# Editing a nanobody against a plasmid maintenance system killer protein

A helical tyrosine, offering both an aromatic ring and an accessible backbone, marks the nanobody's site on the bacterial plasmid maintenance system killer protein. Phenylalanines and acidic residues share this surface. None of these nanobodies has been made or assayed, and all structures and outcomes are computed.

Target sequence: MDFRFSNKDLEKLYVDGKSKKYRLPNDIIDKFFARIQQIEAAKDIYDLWNDGGLNFEKLKGTESRYSMRLKLKYRLEMLIEWKNNEKSIGEFIIEEISNHYS

Starting nanobody: DVQLVESGGGLVQPGGSLRLSCAASGFIDGVIFMSWFRQAPGKEREFIGAIHAKGGSTYYAVSEKGRFTISRDNSKNTLYLQMNSLRPEDTAVYYCAAIRVTYGGTVSRYRTYWGQGTLVTVSS

Backbone model:
Amino acid sequence: MDFRFSNKDLEKLYVDGKSKKYRLPNDIIDKFFARIQQIEAAKDIYDLWNDGGLNFEKLKGTESRYSMRLKLKYRLEMLIEWKNNEKSIGEFIIEEISNHYS
Amino acid sequence: DVQLVESGGGLVQPGGSLRLSCAASGFIDGVIFMSWFRQAPGKEREFIGAIHAKGGSTYYAVSEKGRFTISRDNSKNTLYLQMNSLRPEDTAVYYCAAIRVTYGGTVSRYRTYWGQGTLVTVSS
Repeated sequence: MDFRFSNKDLEKLYVDGKSKKYRLPNDIIDKFFARIQQIEAAKDIYDLWNDGGLNFEKLKGTESRYSMRLKLKYRLEMLIEWKNNEKSIGEFIIEEISNHYS
Repeated sequence: DVQLVESGGGLVQPGGSLRLSCAASGFIDGVIFMSWFRQAPGKEREFIGAIHAKGGSTYYAVSEKGRFTISRDNSKNTLYLQMNSLRPEDTAVYYCAAIRVTYGGTVSRYRTYWGQGTLVTVSS
């Protein structure tokens, strides 16, 4: 599925492999790369839902915000702009890496 | 735009080793990642691992557990997959992929390019 970045510093991490703003452990950065690859390779949203290792979820109290697990307490957060009425294919807007217990 | 050609596939016995190559050519300047995938008969395409073109960082799917090593020769724009301790369940078509960024108009665009694949058969 298509993706883009709304966060320029996060895009820099993806394109350059490093970012001064995102001073993360290397294994978290590697998981970030892996999640973007999984989003790109997914044929539809069910490829992500059915992968229990991702813990892909819609965030409560939000209209279109989703997250998936990187490692430990780190999550990747995104929006999805749906391309069909069934909400099964969309463009992922990658927004943030968060470090939260919840 | 980007052409990817895999080589090095073949028949190998269980416990053996094999090294796959992927030669990249064309518009490679915007390539961010080069990756290995595989697809066994009747299964979905499975991510193996990738290397970042600028930083050289590698990352692997959890299932590979250190049997496989990805490397890249920047002077030849060639990606390698070293596979050790091969098992019958490693039998698959192995694909090289590259993610390229282009800066057209007002936004970045990401496109993935695929090779045709190379067959690896692990059997006694």

Numbering is sequential along each chain, with no antibody scheme applied. Initially, binder I32, F33, H52 and Y110 gather around target Y14, while binder K54, S108 and T112 engage target D16, E11 and E40, respectively.

## Round 1: H52Y

With H52Y in CDR2, computed binding goes down sharply, and the starting design stays. The histidine hydrogen-bonds to the backbone of target Y14, V15 and G17, whereas the tyrosine variant cannot be placed reliably. The larger ring probably does not fit so near the backbone.

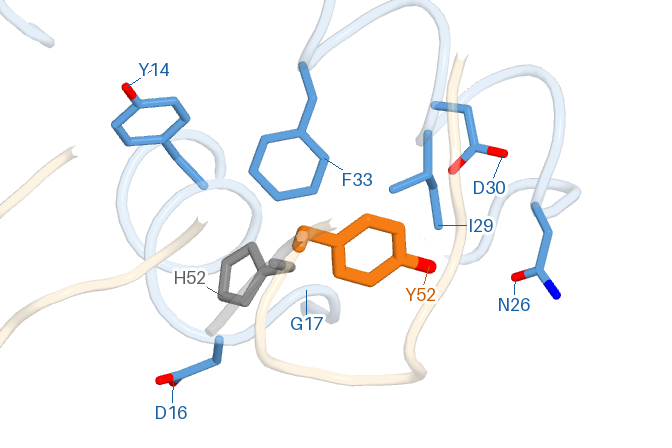
H52Y near target Y14, D16, G17 and F33, with the old side chain gray, the new one orange and target residues blue. Dashes in these pictures mark polar contacts in a single prediction; only those that persist from model to model count as bonds in the text.

## Round 2: S57H

S57H in CDR2 has a positive predicted effect and gives a new running best. Serine only grazes target D30. Histidine hydrogen-bonds to it and reaches target N26, I29 and F33, which may outweigh binder Y59's lost hydrogen bond to the target backbone.

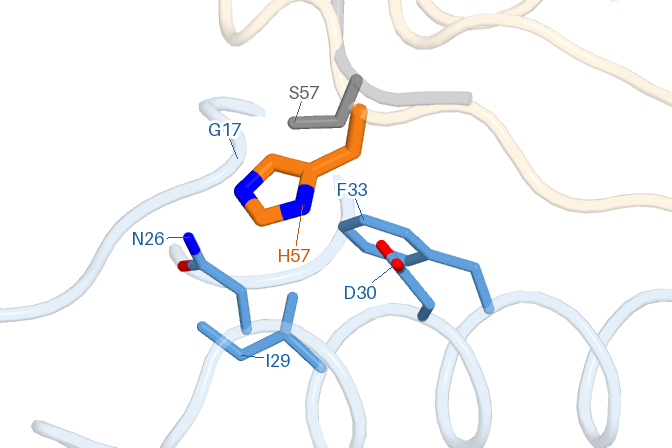
S57H with target N26, I29, D30 and F33.

## Round 3: I32V, F33S and G55T

Predicted affinity is higher with I32V, F33S and G55T, and all are carried forward. In CDR1, valine keeps isoleucine's contacts with target Y14 and V15, while serine gives up aromatic packing against target Y14 and F33. In CDR2, threonine meets target G17, which binder H52 releases. No edit can be credited alone.

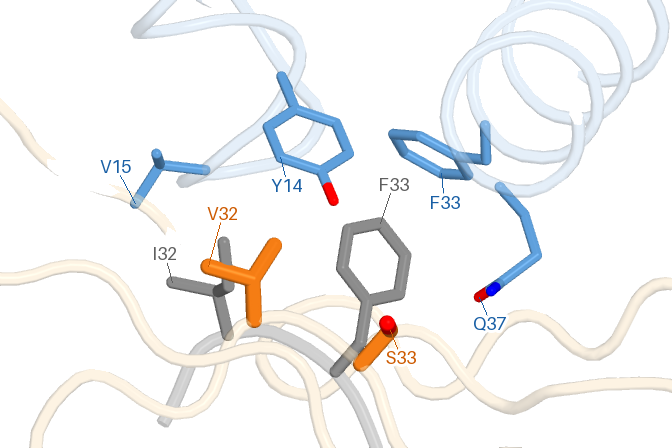
I32V and F33S with target Y14, V15, F33 and Q37.

## Round 4: S33I

S33I lowers predicted affinity and is dropped. Isoleucine rests against target Y14 and F33, where serine only brushes target Y14 and Q37. Since the added hydrophobic contact does not pay, a small or polar side chain seems better suited here.

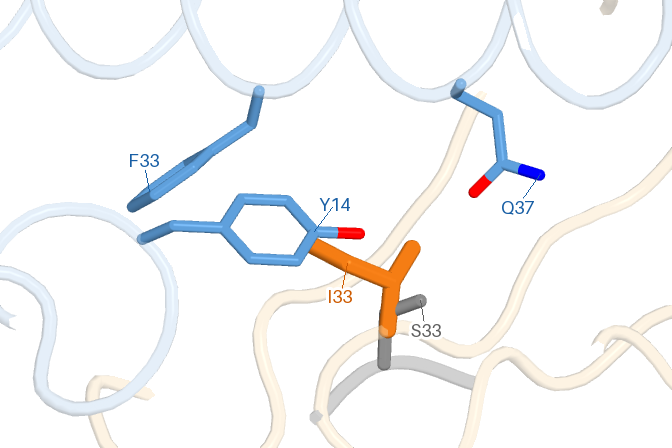
S33I beside target Y14, F33 and Q37.

## Round 5: I99T

I99T in CDR3 leaves computed binding about level and is not adopted. Both side chains touch target E40, and threonine adds a hydrogen bond to it. The cost of stripping water from these polar groups may cancel that gain.

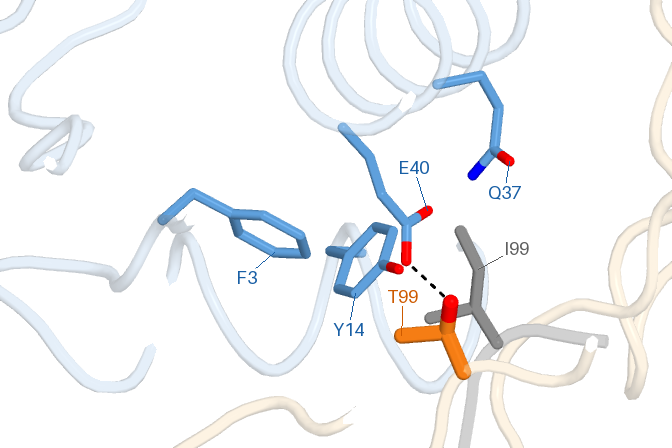
I99T with target F3, Y14, Q37 and E40.

## Round 6: V32I, S33F and T106G

The predicted effect of V32I, S33F and T106G is negative, so the running best stands. Binder position 32 keeps its partners, and position 106 has no lasting contact either way. Phenylalanine regains target Y14 and F33. As in round 4, bulk at binder position 33 may be costly, though it is not isolated here.

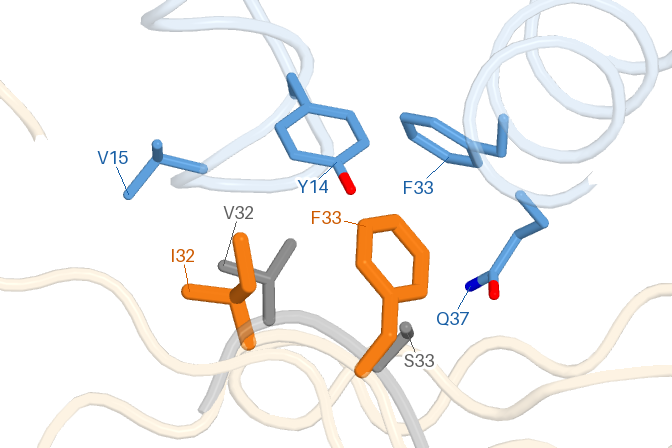
V32I and S33F with target Y14, V15, F33 and Q37.

## Round 7: H52R, Y110L and T112L

H52R, Y110L and T112L give far lower predicted affinity and are discarded. The original residues hydrogen-bond to the target's Y14 backbone, E11 and E40, respectively, and leucine side chains cannot replace such bonds. No dependable binding arrangement emerges, and the loss cannot be divided among the edits.

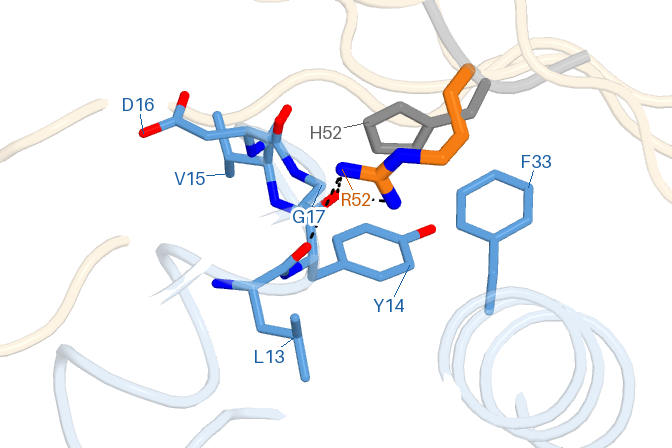
H52R near target Y14, V15, D16 and F33.

## Round 8: H52W, S108Y and Y110E

Computed binding goes down steeply with H52W, S108Y and Y110E, and none is kept. The modelled complex is too uncertain to define new contacts. Plausibly, tryptophan crowds the backbone that histidine bonds to, while glutamate repels target E11, previously the hydrogen-bond partner of binder S108 and Y110.

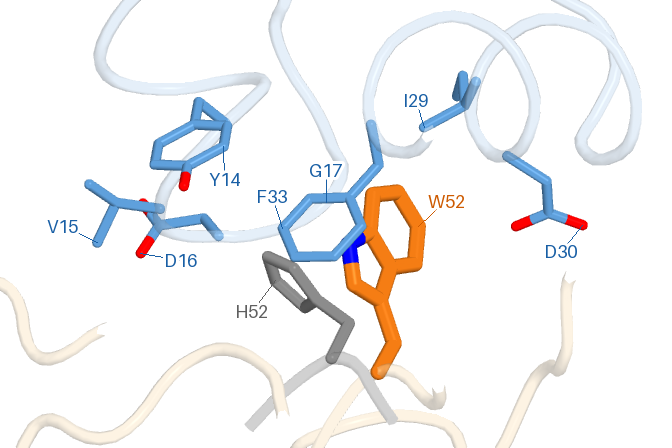
H52W near target Y14, D16, G17 and F33.

## Round 9: S108R

S108R in CDR3 has a negative predicted effect, so serine stays. Its hydrogen bond to target E11 becomes a salt bridge, but packing against target V15, D16 and N26 is lost elsewhere. Accommodating the long arginine may cost more than the charge pair returns.

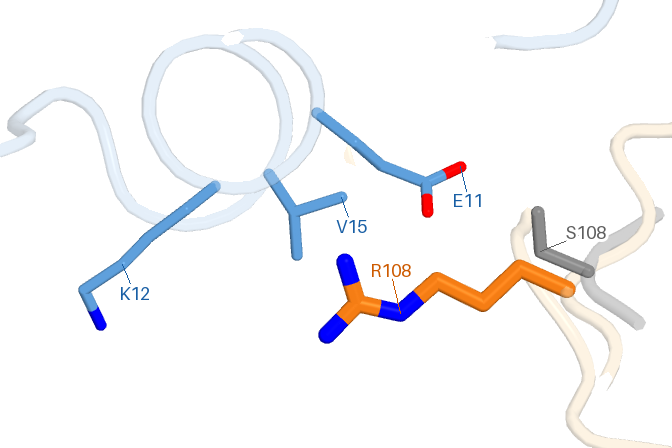
S108R with target E11, K12 and V15.

## Round 10: Y59I, I99Y and Y103M

Together, Y59I, I99Y and Y103M lower predicted affinity and are set aside. Binder position 59 trades target F33 for Q37, the new tyrosine adds target F3 and Y14, and methionine firms up faint contacts with target E11 and V15. However, binder E44 loses its salt bridge to target K43. The contacts single out no cause.

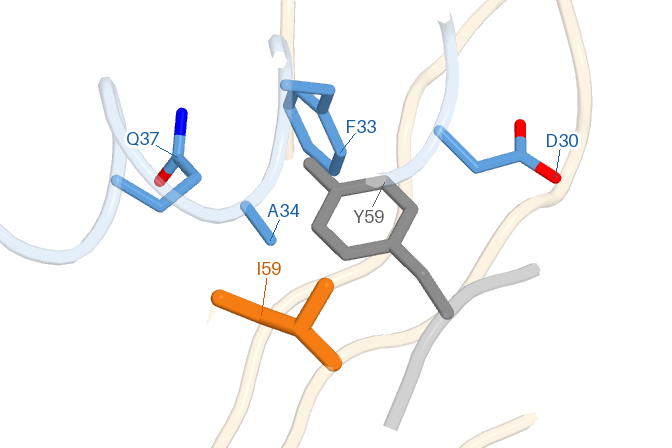
Y59I with target D30, F33, A34 and Q37.

## Round 11: H57S

Computed binding goes up with the reversion H57S, which becomes the running best. Serine gives up target N26 but keeps the hydrogen bond to target D30. Binder S33 now touches target F33 and hydrogen-bonds to target Q37. The contrast with round 2 suggests that the round 3 edits alter what suits this position.

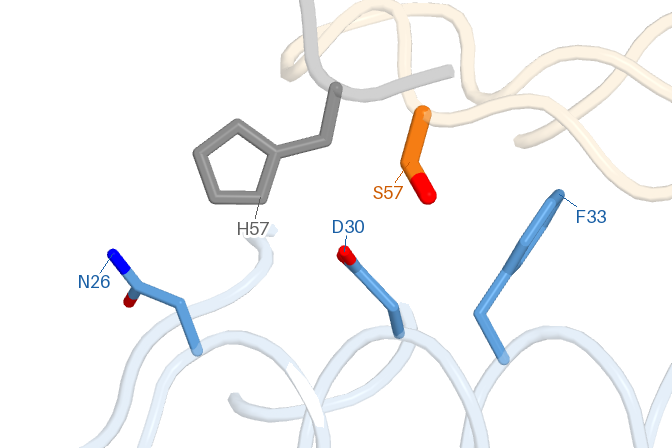
H57S beside target N26, D30 and F33.

## Round 12: S108R

On the new running best, S108R again lowers predicted affinity and is dropped. A salt bridge replaces the hydrogen bond to target E11, while binder S33 loses target F33 and binder F47 loses target A41. The repeat supports the idea that arginine disturbs the wider fit.

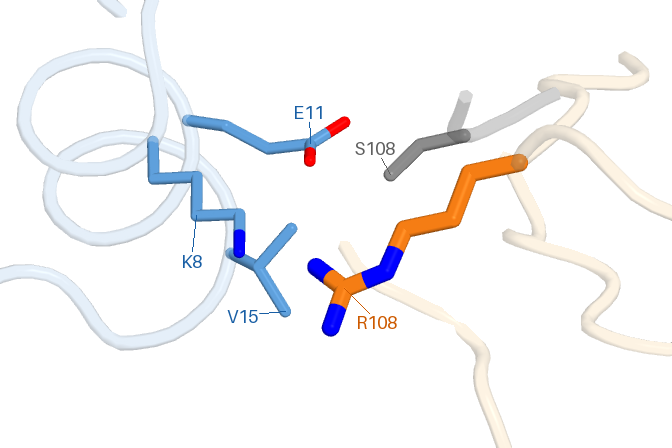
S108R with target K8, E11 and V15.

## Round 13: V32F, S57V and Y59H

The predicted effect of V32F, S57V and Y59H is strongly negative, and the running best is unchanged. Phenylalanine retains target Y14 and V15 without gaining partners. Valine at binder position 57 cannot hydrogen-bond to target D30, and histidine loses tyrosine's bond to target Q38. These polar losses may contribute, as may crowding in CDR1.

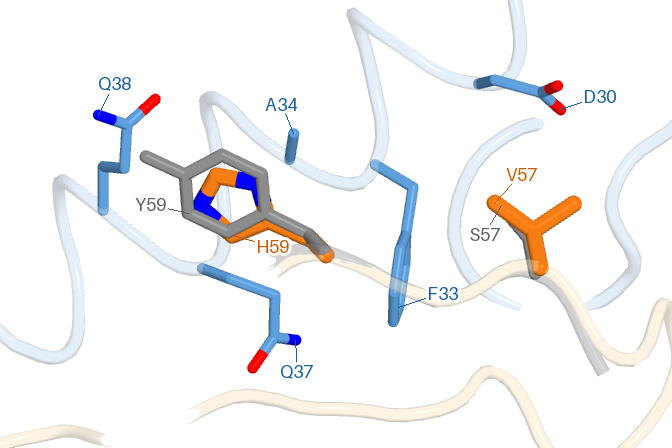
Y59H and S57V with target D30, A34 and Q38.

## Round 14: Y110D

With Y110D, computed binding goes down, so tyrosine remains. It lies against target F3, F5, Y14 and V15 and hydrogen-bonds to target E11. Aspartate holds none of these, and the nanobody changes position. A short acid seems ill suited to a hydrophobic patch beside a glutamate.

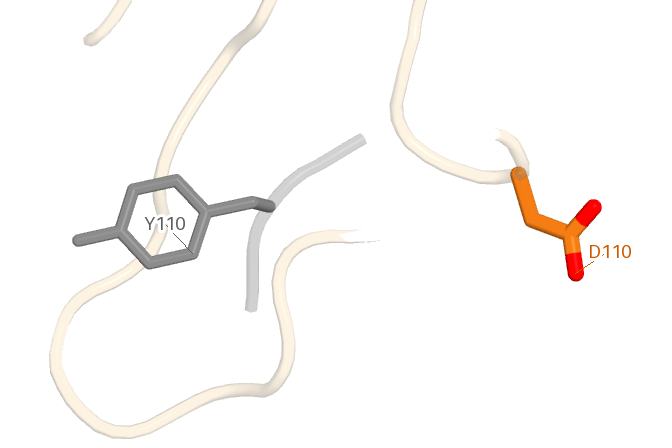
Y110D, with the old binder overlaid on the new pose and no target residue near enough to draw.

## Round 15: S57T

Predicted affinity is essentially unchanged by S57T, and serine is retained. Threonine preserves the hydrogen bond to target D30 and adds some packing against it. The shared hydroxyl appears to matter more than the extra methyl.

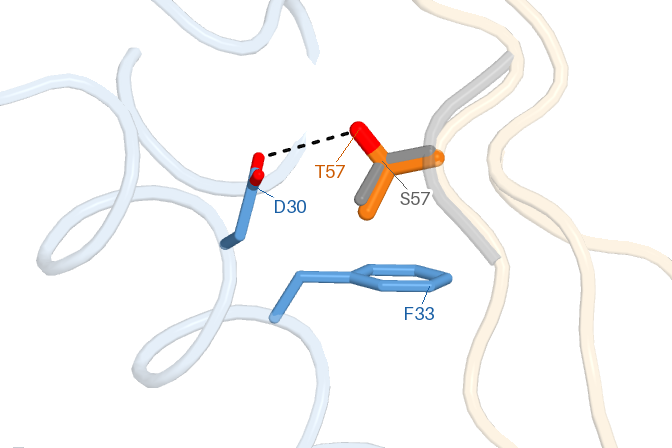
S57T beside target D30 and F33.

## Round 16: S35M, Y59R and Y110P

S35M, Y59R and Y110P send computed binding far down and are discarded. The nanobody shifts, and methionine loses serine's light touch on target Q37. Arginine lets go of target A34 and Q38, and proline keeps only target F3 among its predecessor's partners. Several losses probably combine.

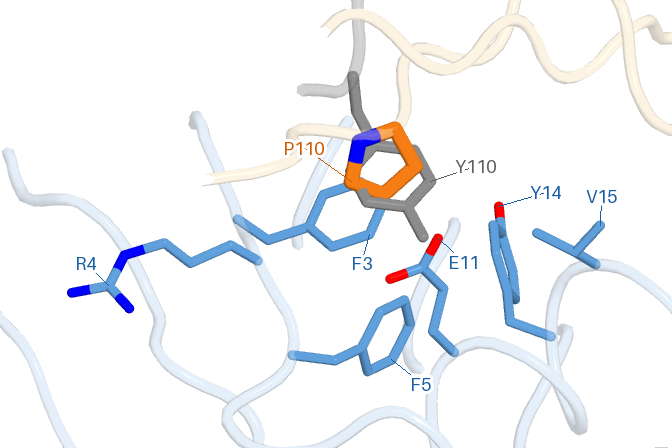
Y110P with target F3, F5, E11 and Y14.

## What the target wants from a binder

The best design overall comes from round 11. It differs from the start by I32V, F33S and G55T, with much higher predicted affinity and a confidently modelled interface.

Final nanobody: DVQLVESGGGLVQPGGSLRLSCAASGFIDGVVSMSWFRQAPGKEREFIGAIHAKTGSTYYAVSEKGRFTISRDNSKNTLYLQMNSLRPEDTAVYYCAAIRVTYGGTVSRYRTYWGQGTLVTVSS

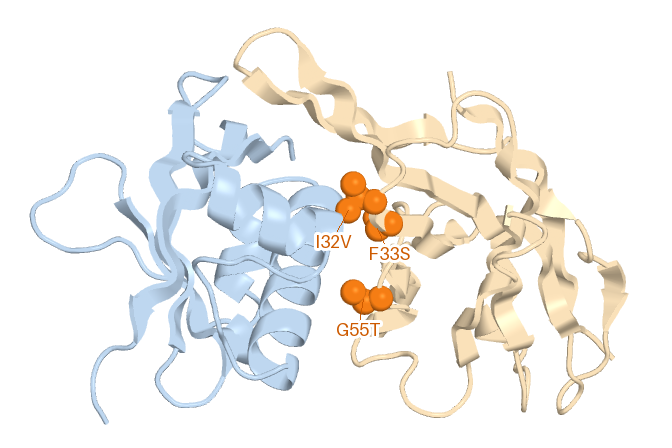
The final complex, with the target pale blue, the binder pale orange and side chains that differ from the start as orange spheres.

The predictions favor two anchors around target Y14. Binder H52 bonds to its backbone, while binder Y110 covers it along with target F3, F5 and V15 and bonds to target E11. Nearby, they favor a compact hydrophobe at binder position 32 and a small polar residue at 33.

Around these anchors, the favored design offers hydroxyl groups: binder S108 to target E11, binder T112 to target E40, binder Y59 to target Q38, and serine at binder position 57 to target D30, where threonine serves about equally. Binder K54 and E44 add salt bridges to target D16 and K43, although neither is varied.

The predictions disfavor larger residues at binder position 52, bulky hydrophobes at 33, arginine at 108 and loss of the tyrosine at 110. Extra contacts alone do not ensure higher predicted affinity, and a preference at one position can reverse once its neighbours change.